# Substitutions in a nanobody against a MerR family regulator

The target was a MerR family transcriptional regulator from Thomasclavelia.

Target sequence: MKTNELEKLLGTTKDTLRYYEKEELISPSRDDNGYRNYSHEDIRIIKNIIMLRSFDLSIEDIRRIFNNEISLNTCLNQKKEYLLKEIGKKQRIIDLIEKNLSRKKAF

Starting nanobody, numbered sequentially along the chain: QVQLQESGGGLVQPGGSLRLSCAASGFTLGKYNMSWVRQAPGEGREWVSVIIPVFGLKYYVDSVKGRFTIARDNVKNTLYLLMDSLKSDDTAVYYCAKVRFPLSRGPVDYWGQGTQVTVSS

Computed backbone of the complex, before any changes:
Amino acid sequence: MKTNELEKLLGTTKDTLRYYEKEELISPSRDDNGYRNYSHEDIRIIKNIIMLRSFDLSIEDIRRIFNNEISLNTCLNQKKEYLLKEIGKKQRIIDLIEKNLSRKKAF
Amino acid sequence: QVQLQESGGGLVQPGGSLRLSCAASGFTLGKYNMSWVRQAPGEGREWVSVIIPVFGLKYYVDSVKGRFTIARDNVKNTLYLLMDSLKSDDTAVYYCAKVRFPLSRGPVDYWGQGTQVTVSS
Repeated sequence: MKTNELEKLLGTTKDTLRYYEKEELISPSRDDNGYRNYSHEDIRIIKNIIMLRSFDLSIEDIRRIFNNEISLNTCLNQKKEYLLKEIGKKQRIIDLIEKNLSRKKAF
Repeated sequence: QVQLQESGGGLVQPGGSLRLSCAASGFTLGKYNMSWVRQAPGEGREWVSVIIPVFGLKYYVDSVKGRFTIARDNVKNTLYLLMDSLKSDDTAVYYCAKVRFPLSRGPVDYWGQGTQVTVSS
């Protein structure tokens, strides 16, 4: 499958696919003209990478998961805990702003 | 101690079939990325196939797709390469390897000793 077909199939971009290749997550073959040719196995790997990236996982997290150095569930639970903490921080900032906005007419 | 012992190689005619085995000891084979790598005389090593247990992924070099199948038996702690429709270009020493992702540039943790496959008329 060629790059433009794969972009359409997976809803991704050529730049994203080249980034994954640069980061050594994929290694597609080349045809006789030097164009990338993605196999069914390449597509399956890319689909899983896209899914993991949609969870805001880093390239290194993805490598560790594929190497069975951390389970997917452990990695996702850690990301969830991190995001919940970040939501709490942002909510406190919103609360401070709202408090300040309610006081602005003291003058 | 980690060991990888290949067997099942031999002399076969074009179009023939072989099953290579790689018995693993010292680790649970089914938990790790495993690969078959071959080296033809005077050539560099070529990744033939890899199995990635996470997401049940299997990968093959284009030259062997549809002809070779990677498989494992977790009870016997053994990796297999089922080779059908063998060609003279498949002549090589075949190695079993415990590998890391990314497949083309990841470190090889352990190599087997190799088994010779010779395809000649």

All structures and binding effects described here were predicted by computation, and none was measured.

## I52L

The binder's I52, in CDR2, only grazed target F66. Taken alone, the I52L mutant was predicted to bind far more tightly than the starting nanobody, and it became the parent sequence.

Leucine packed against F66, and the pose shifted. Binder F55 and Y59 gained hydrogen bonds to target R44 and L25 respectively, while binder N33 lost its bond to target N67. Leucine branches farther from the backbone than isoleucine, which probably suited the aromatic ring better.

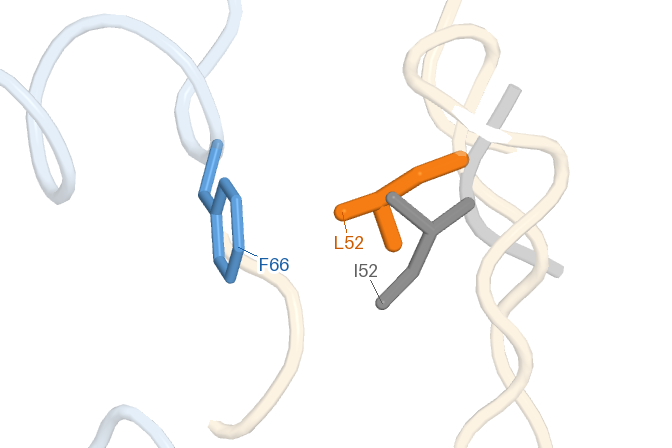
I52L beside target F66, with the old side chain in gray, the new one in orange and the target in blue. The close-ups each come from a single predicted structure, whose polar contacts are dashed; only those that persist from model to model count as bonds in the text.

## L52W

Next came L52W, which replaced the leucine resting on target F66. It badly hurt predicted binding, so leucine stayed.

Tryptophan lay against target I45 instead, and the pose moved again. Binder V54 and F55 lost their packing on target I65 and L72 respectively, suggesting that the indole was too bulky for this site.

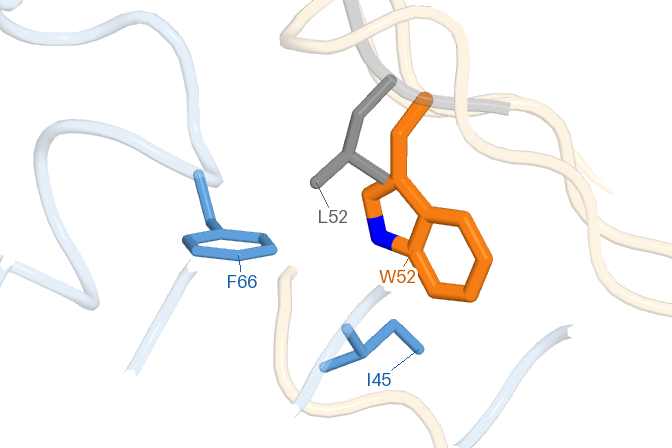
L52W with target I45 and F66.

## L57K

Consider L57K, at a CDR2 leucine that sat against target R44, I45 and F66. Relative to the parent sequence, predicted affinity was sharply lowered, and the mutant was set aside.

No reliable bound arrangement emerged. Lysine probably brought an unfavorable positive charge onto a hydrophobic patch beside an arginine.

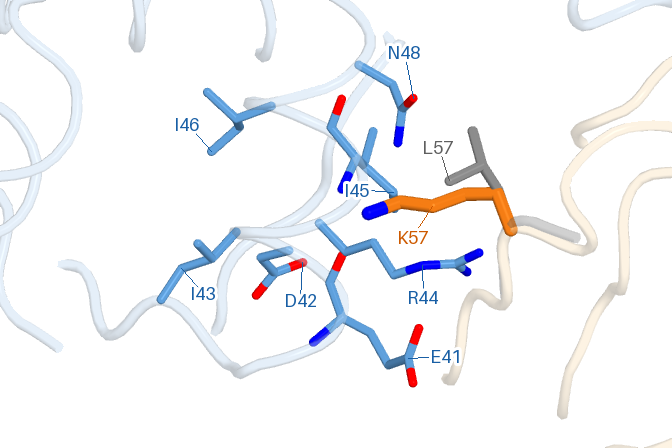
L57K laid onto the earlier pose, near target E41, R44, I45 and N48.

## L103Y

In CDR3, binder L103 contacted target E24, I26 and S27. According to the prediction, L103Y made the binder about as good at holding the target as before, and leucine was kept.

Tyrosine retained the packing on E24 alone, and a salt bridge between binder K65 and target D42 disappeared. This stretch of target loop apparently tolerated either side chain.

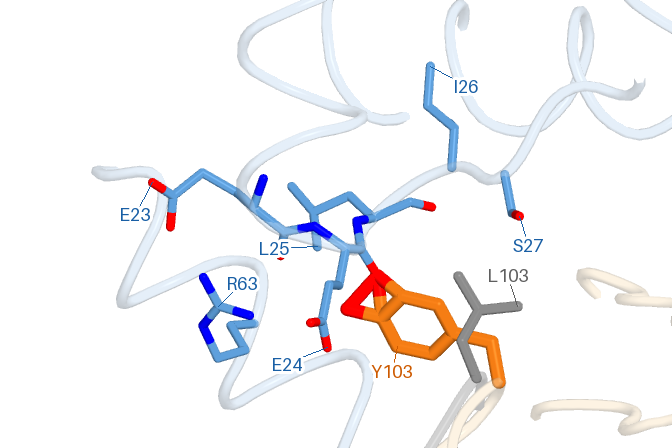
L103Y with target E23 through S27 and R63.

## F101Y

The ring of binder F101, also in CDR3, leaned on target N67. On its own, the F101Y mutant was expected to bind about as tightly as the parent sequence, and it was not carried forward.

Tyrosine made the same contact, so its hydroxyl seemed to add little.

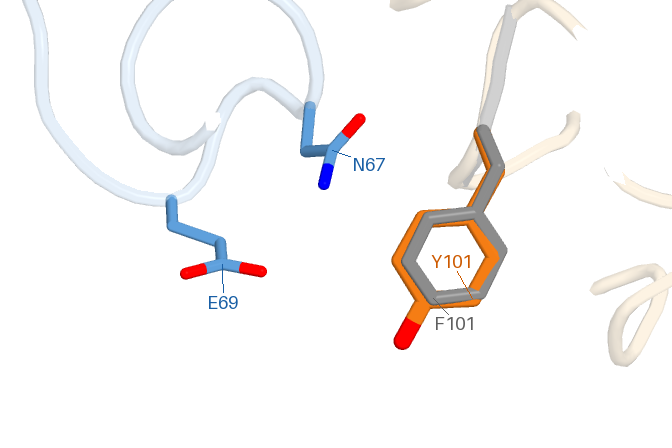
F101Y with target N67 and E69.

## P102F

Let's turn to P102F, at a CDR3 proline that only brushed target F66 and N67. The substitution helped predicted binding and joined I52L in the parent sequence.

Phenylalanine packed against target L25, F66 and N67, and its backbone formed a hydrogen bond to N67. Covering this largely hydrophobic surface probably outweighed the packing that binder L103 lost on target I26 and S27.

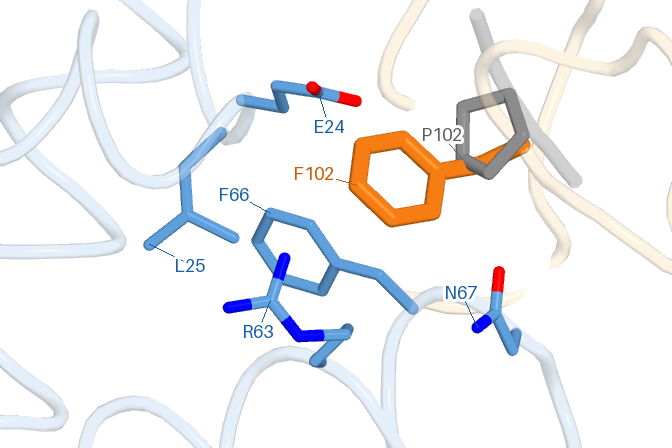
P102F with target E24, L25, R63, F66 and N67.

## K31R

Consider K31R in CDR1, where the lysine's backbone was hydrogen-bonded to target N68. Computed affinity was neither clearly raised nor lowered, and the parent sequence stood.

Arginine preserved that bond, and binder K58 picked up a contact with target E41. An interaction made through the backbone was presumably indifferent to this exchange of basic side chains.

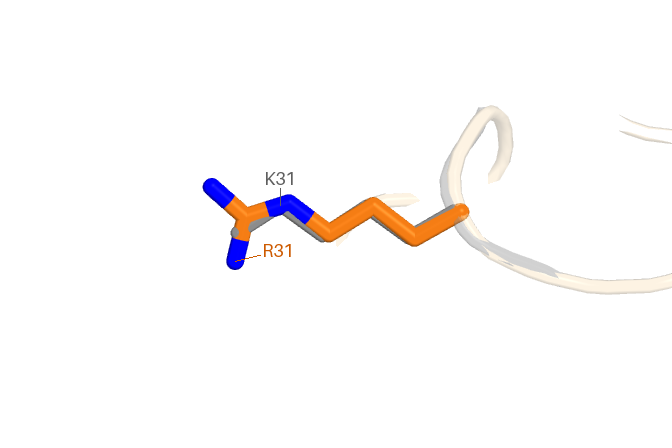
K31R, with no target residue close enough to be drawn.

## R100N

Binder R100, in CDR3, made only glancing contact with target N67. According to the prediction, R100N made the binder better at holding the target, and it entered the parent sequence.

Asparagine scarcely reached N67 either. Elsewhere, binder V54, K58 and F102 gained packing on target L72, E41 and R63 respectively, while target N67 lost its packing with binder F101 and its hydrogen bond to the F102 backbone. The shorter, neutral side chain may have let the loops settle differently, but its own contacts did not explain the gain.

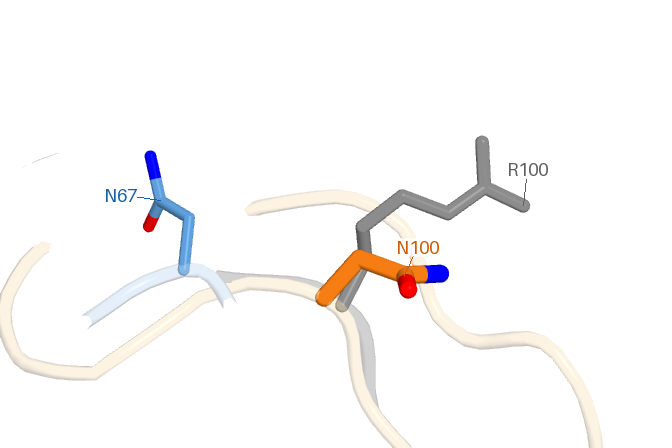
R100N with target N67.

## F102Q

Binder F102 now lay against target L25, R63, F66 and N67. Taken alone, the F102Q mutant was predicted to bind far less tightly than the parent sequence, which kept phenylalanine.

The mutant could not be placed on the target with confidence. Together with the proline result, this suggested that the site favored a broad hydrophobic ring, which a flexible, polar amide could not replace.

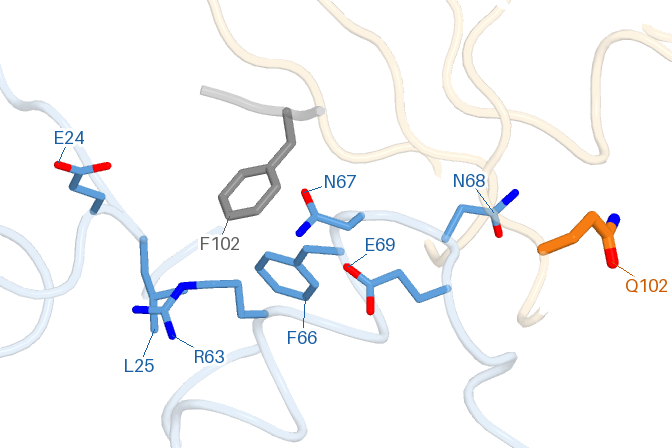
F102Q laid onto the earlier pose, near target L25, R63, F66 and N67.

## F55G

Now take F55G in CDR2. The phenylalanine nestled among target N48, M51, L52 and L72, with its backbone hydrogen-bonded to target R44. The substitution severely hurt modelled binding and was dropped.

The binding mode became uncertain. Glycine probably left this mostly hydrophobic pocket empty, and it may also have loosened the loop.

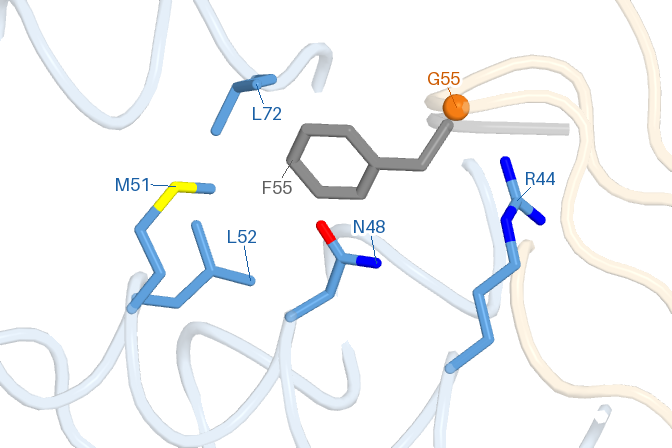
F55G laid onto the earlier pose, with target R44, N48, M51, L52 and L72.

## Y59M

Consider Y59M, at a CDR2 tyrosine that packed against target I45 and hydrogen-bonded to the backbone of target L25. Predicted affinity fell relative to the parent sequence, so tyrosine remained.

Methionine still reached I45 but lacked the hydrogen bond, a plausible cause of the decline. Binder F102 also lost its packing on target R63, and binder S104 its bond to target E24.

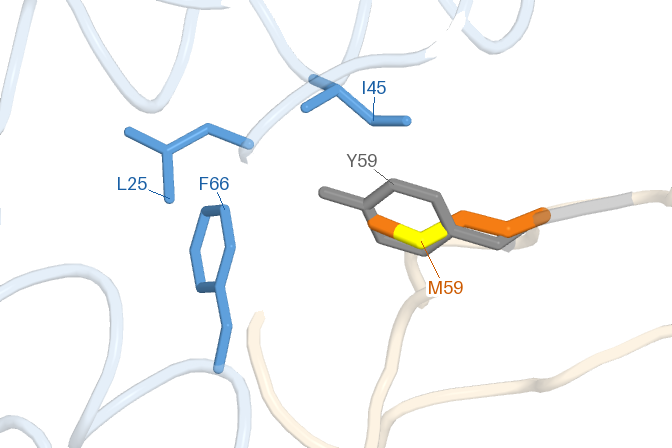
Y59M with target L25, I45 and F66.

## S104N

Binder S104, in CDR3, formed a hydrogen bond with target E24. In the prediction, S104N left the binder's hold on the target essentially unchanged, and serine was retained.

Asparagine only skimmed E24. The serine's bond was probably worth little, as is common when water can satisfy both partners.

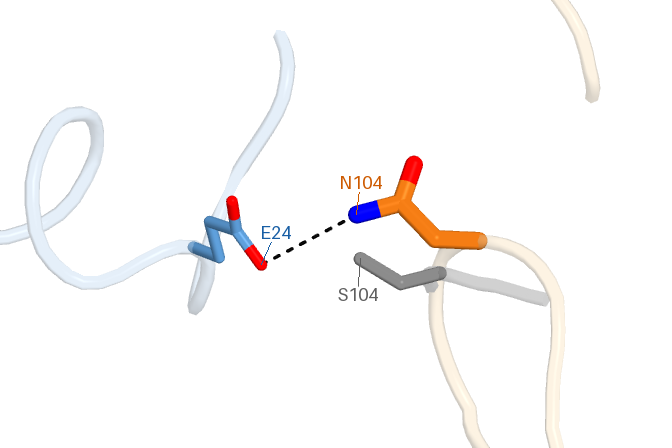
S104N with target E24.

## Y59W

Y59W replaced the binder tyrosine that linked target I45 and the backbone of target L25. By itself, this mutant was expected to bind less tightly than the parent sequence, and it was not adopted.

Tryptophan made neither interaction and merely grazed target S27. Binder F102 and L103 gained contacts, while binder V54, K58 and K65 lost some. Both replacements for tyrosine gave up the bond to L25, which pointed to a role for its well-placed hydroxyl.

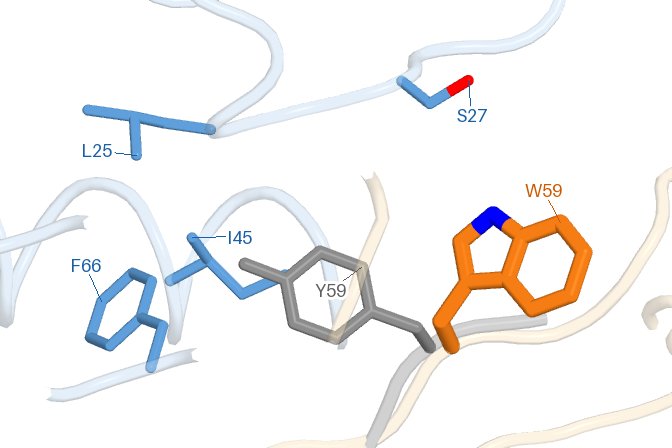
Y59W with target L25, S27, I45 and F66.

## F101V

Let's look at F101V. In this parent sequence, binder F101 had only a faint contact with target N67. The substitution hurt predicted binding, and phenylalanine stayed.

Valine's contact was similarly faint. Binder F102 regained its backbone bond to N67, but binder F102, L103 and S104 lost interactions with target R63, I26 and E24 respectively. Since tyrosine had been tolerated earlier, an aromatic ring here may have supported the shape of CDR3.

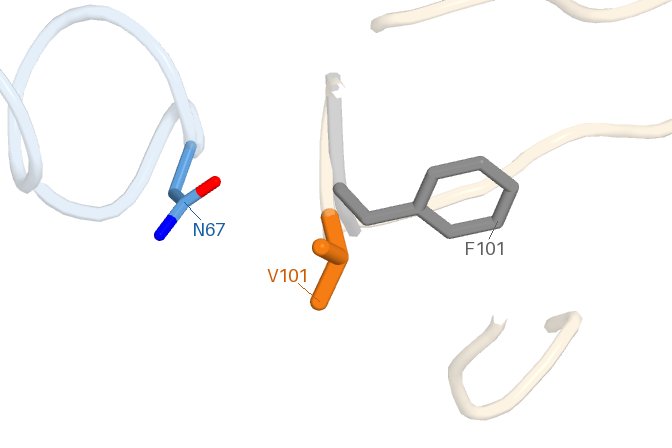
F101V with target N67.

## F55Y

Consider F55Y, which added a hydroxyl to the binder ring seated among target N48, M51, L52 and L72. Computed affinity was greatly lowered, and the parent sequence was unchanged.

The pose shifted, leaving tyrosine without any consistent target contact, and binder V54 lost its packing on target L72. The pocket probably had no room or no polar partner for the hydroxyl. With glycine also disfavored, it seemed closely matched to phenylalanine.

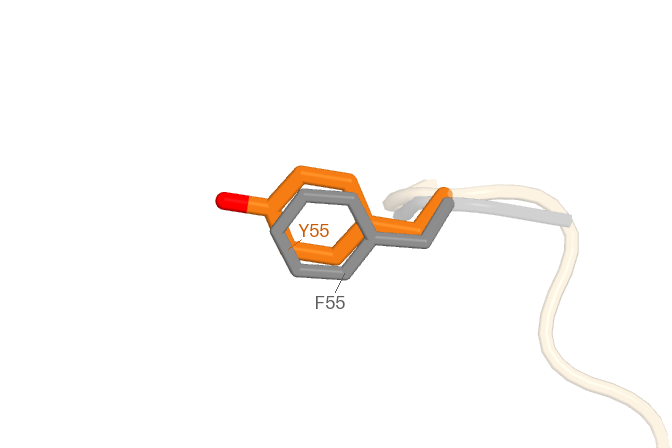
F55Y with the old binder laid onto the new pose and no target residue close enough to be drawn.

## N33D

Binder N33, in CDR1, hydrogen-bonded to the backbone of target F66. According to the prediction, N33D made the binder far worse at holding the target, so asparagine was kept.

No dependable structure of the complex was obtained. Asparagine can donate a hydrogen bond to a backbone carbonyl, whereas aspartate normally cannot, so the substitution likely traded that bond for an unsatisfied charge.

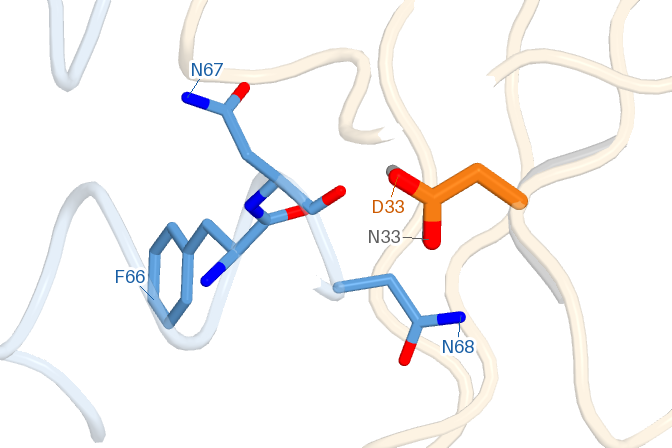
N33D laid onto the earlier pose, with target F66, N67 and N68.

## I52L/R100N/P102F

The best design of the series carried I52L/R100N/P102F. It was predicted to bind far better than the starting nanobody, and its interface was modelled with confidence.

Final sequence: QVQLQESGGGLVQPGGSLRLSCAASGFTLGKYNMSWVRQAPGEGREWVSVILPVFGLKYYVDSVKGRFTIARDNVKNTLYLLMDSLKSDDTAVYYCAKVNFFLSRGPVDYWGQGTQVTVSS

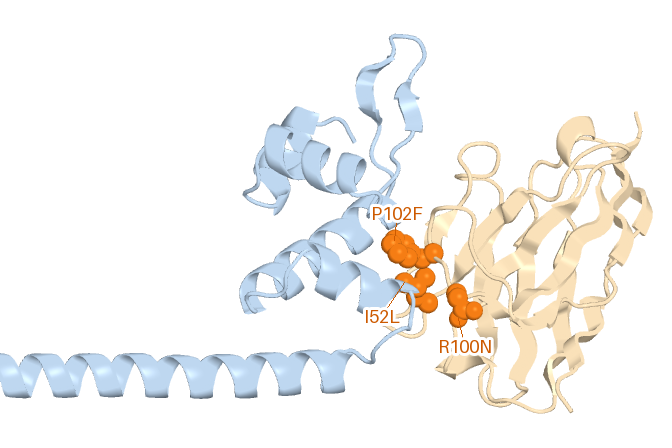
The whole final complex, with the target in pale blue, the binder in pale orange and the I52L/R100N/P102F side chains as orange spheres.

## What the predictions favored

The predictions favored closely fitted hydrophobic side chains on the target's helical surface. Binder L52, L57 and F102 converged on target F66, while binder F55 occupied the pocket formed by target N48, M51, L52 and L72. Binder V54 also packed in this region, although it was never varied.

Around this core, the binder did best with N33 and Y59, both able to donate hydrogen bonds to the target's backbone. In CDR3, asparagine was preferred to arginine at 100, and an aromatic ring to valine at 101, probably for indirect reasons. Binder positions 31, 103 and 104 tolerated the substitutions tried.

The predictions argued most strongly against disturbing the binder's core with excess bulk at 52, a positive charge at 57, a polar amide at 102, or a missing or hydroxylated ring at 55. Aspartate at 33 was also heavily disfavored, and replacing Y59 carried a smaller but clear predicted cost.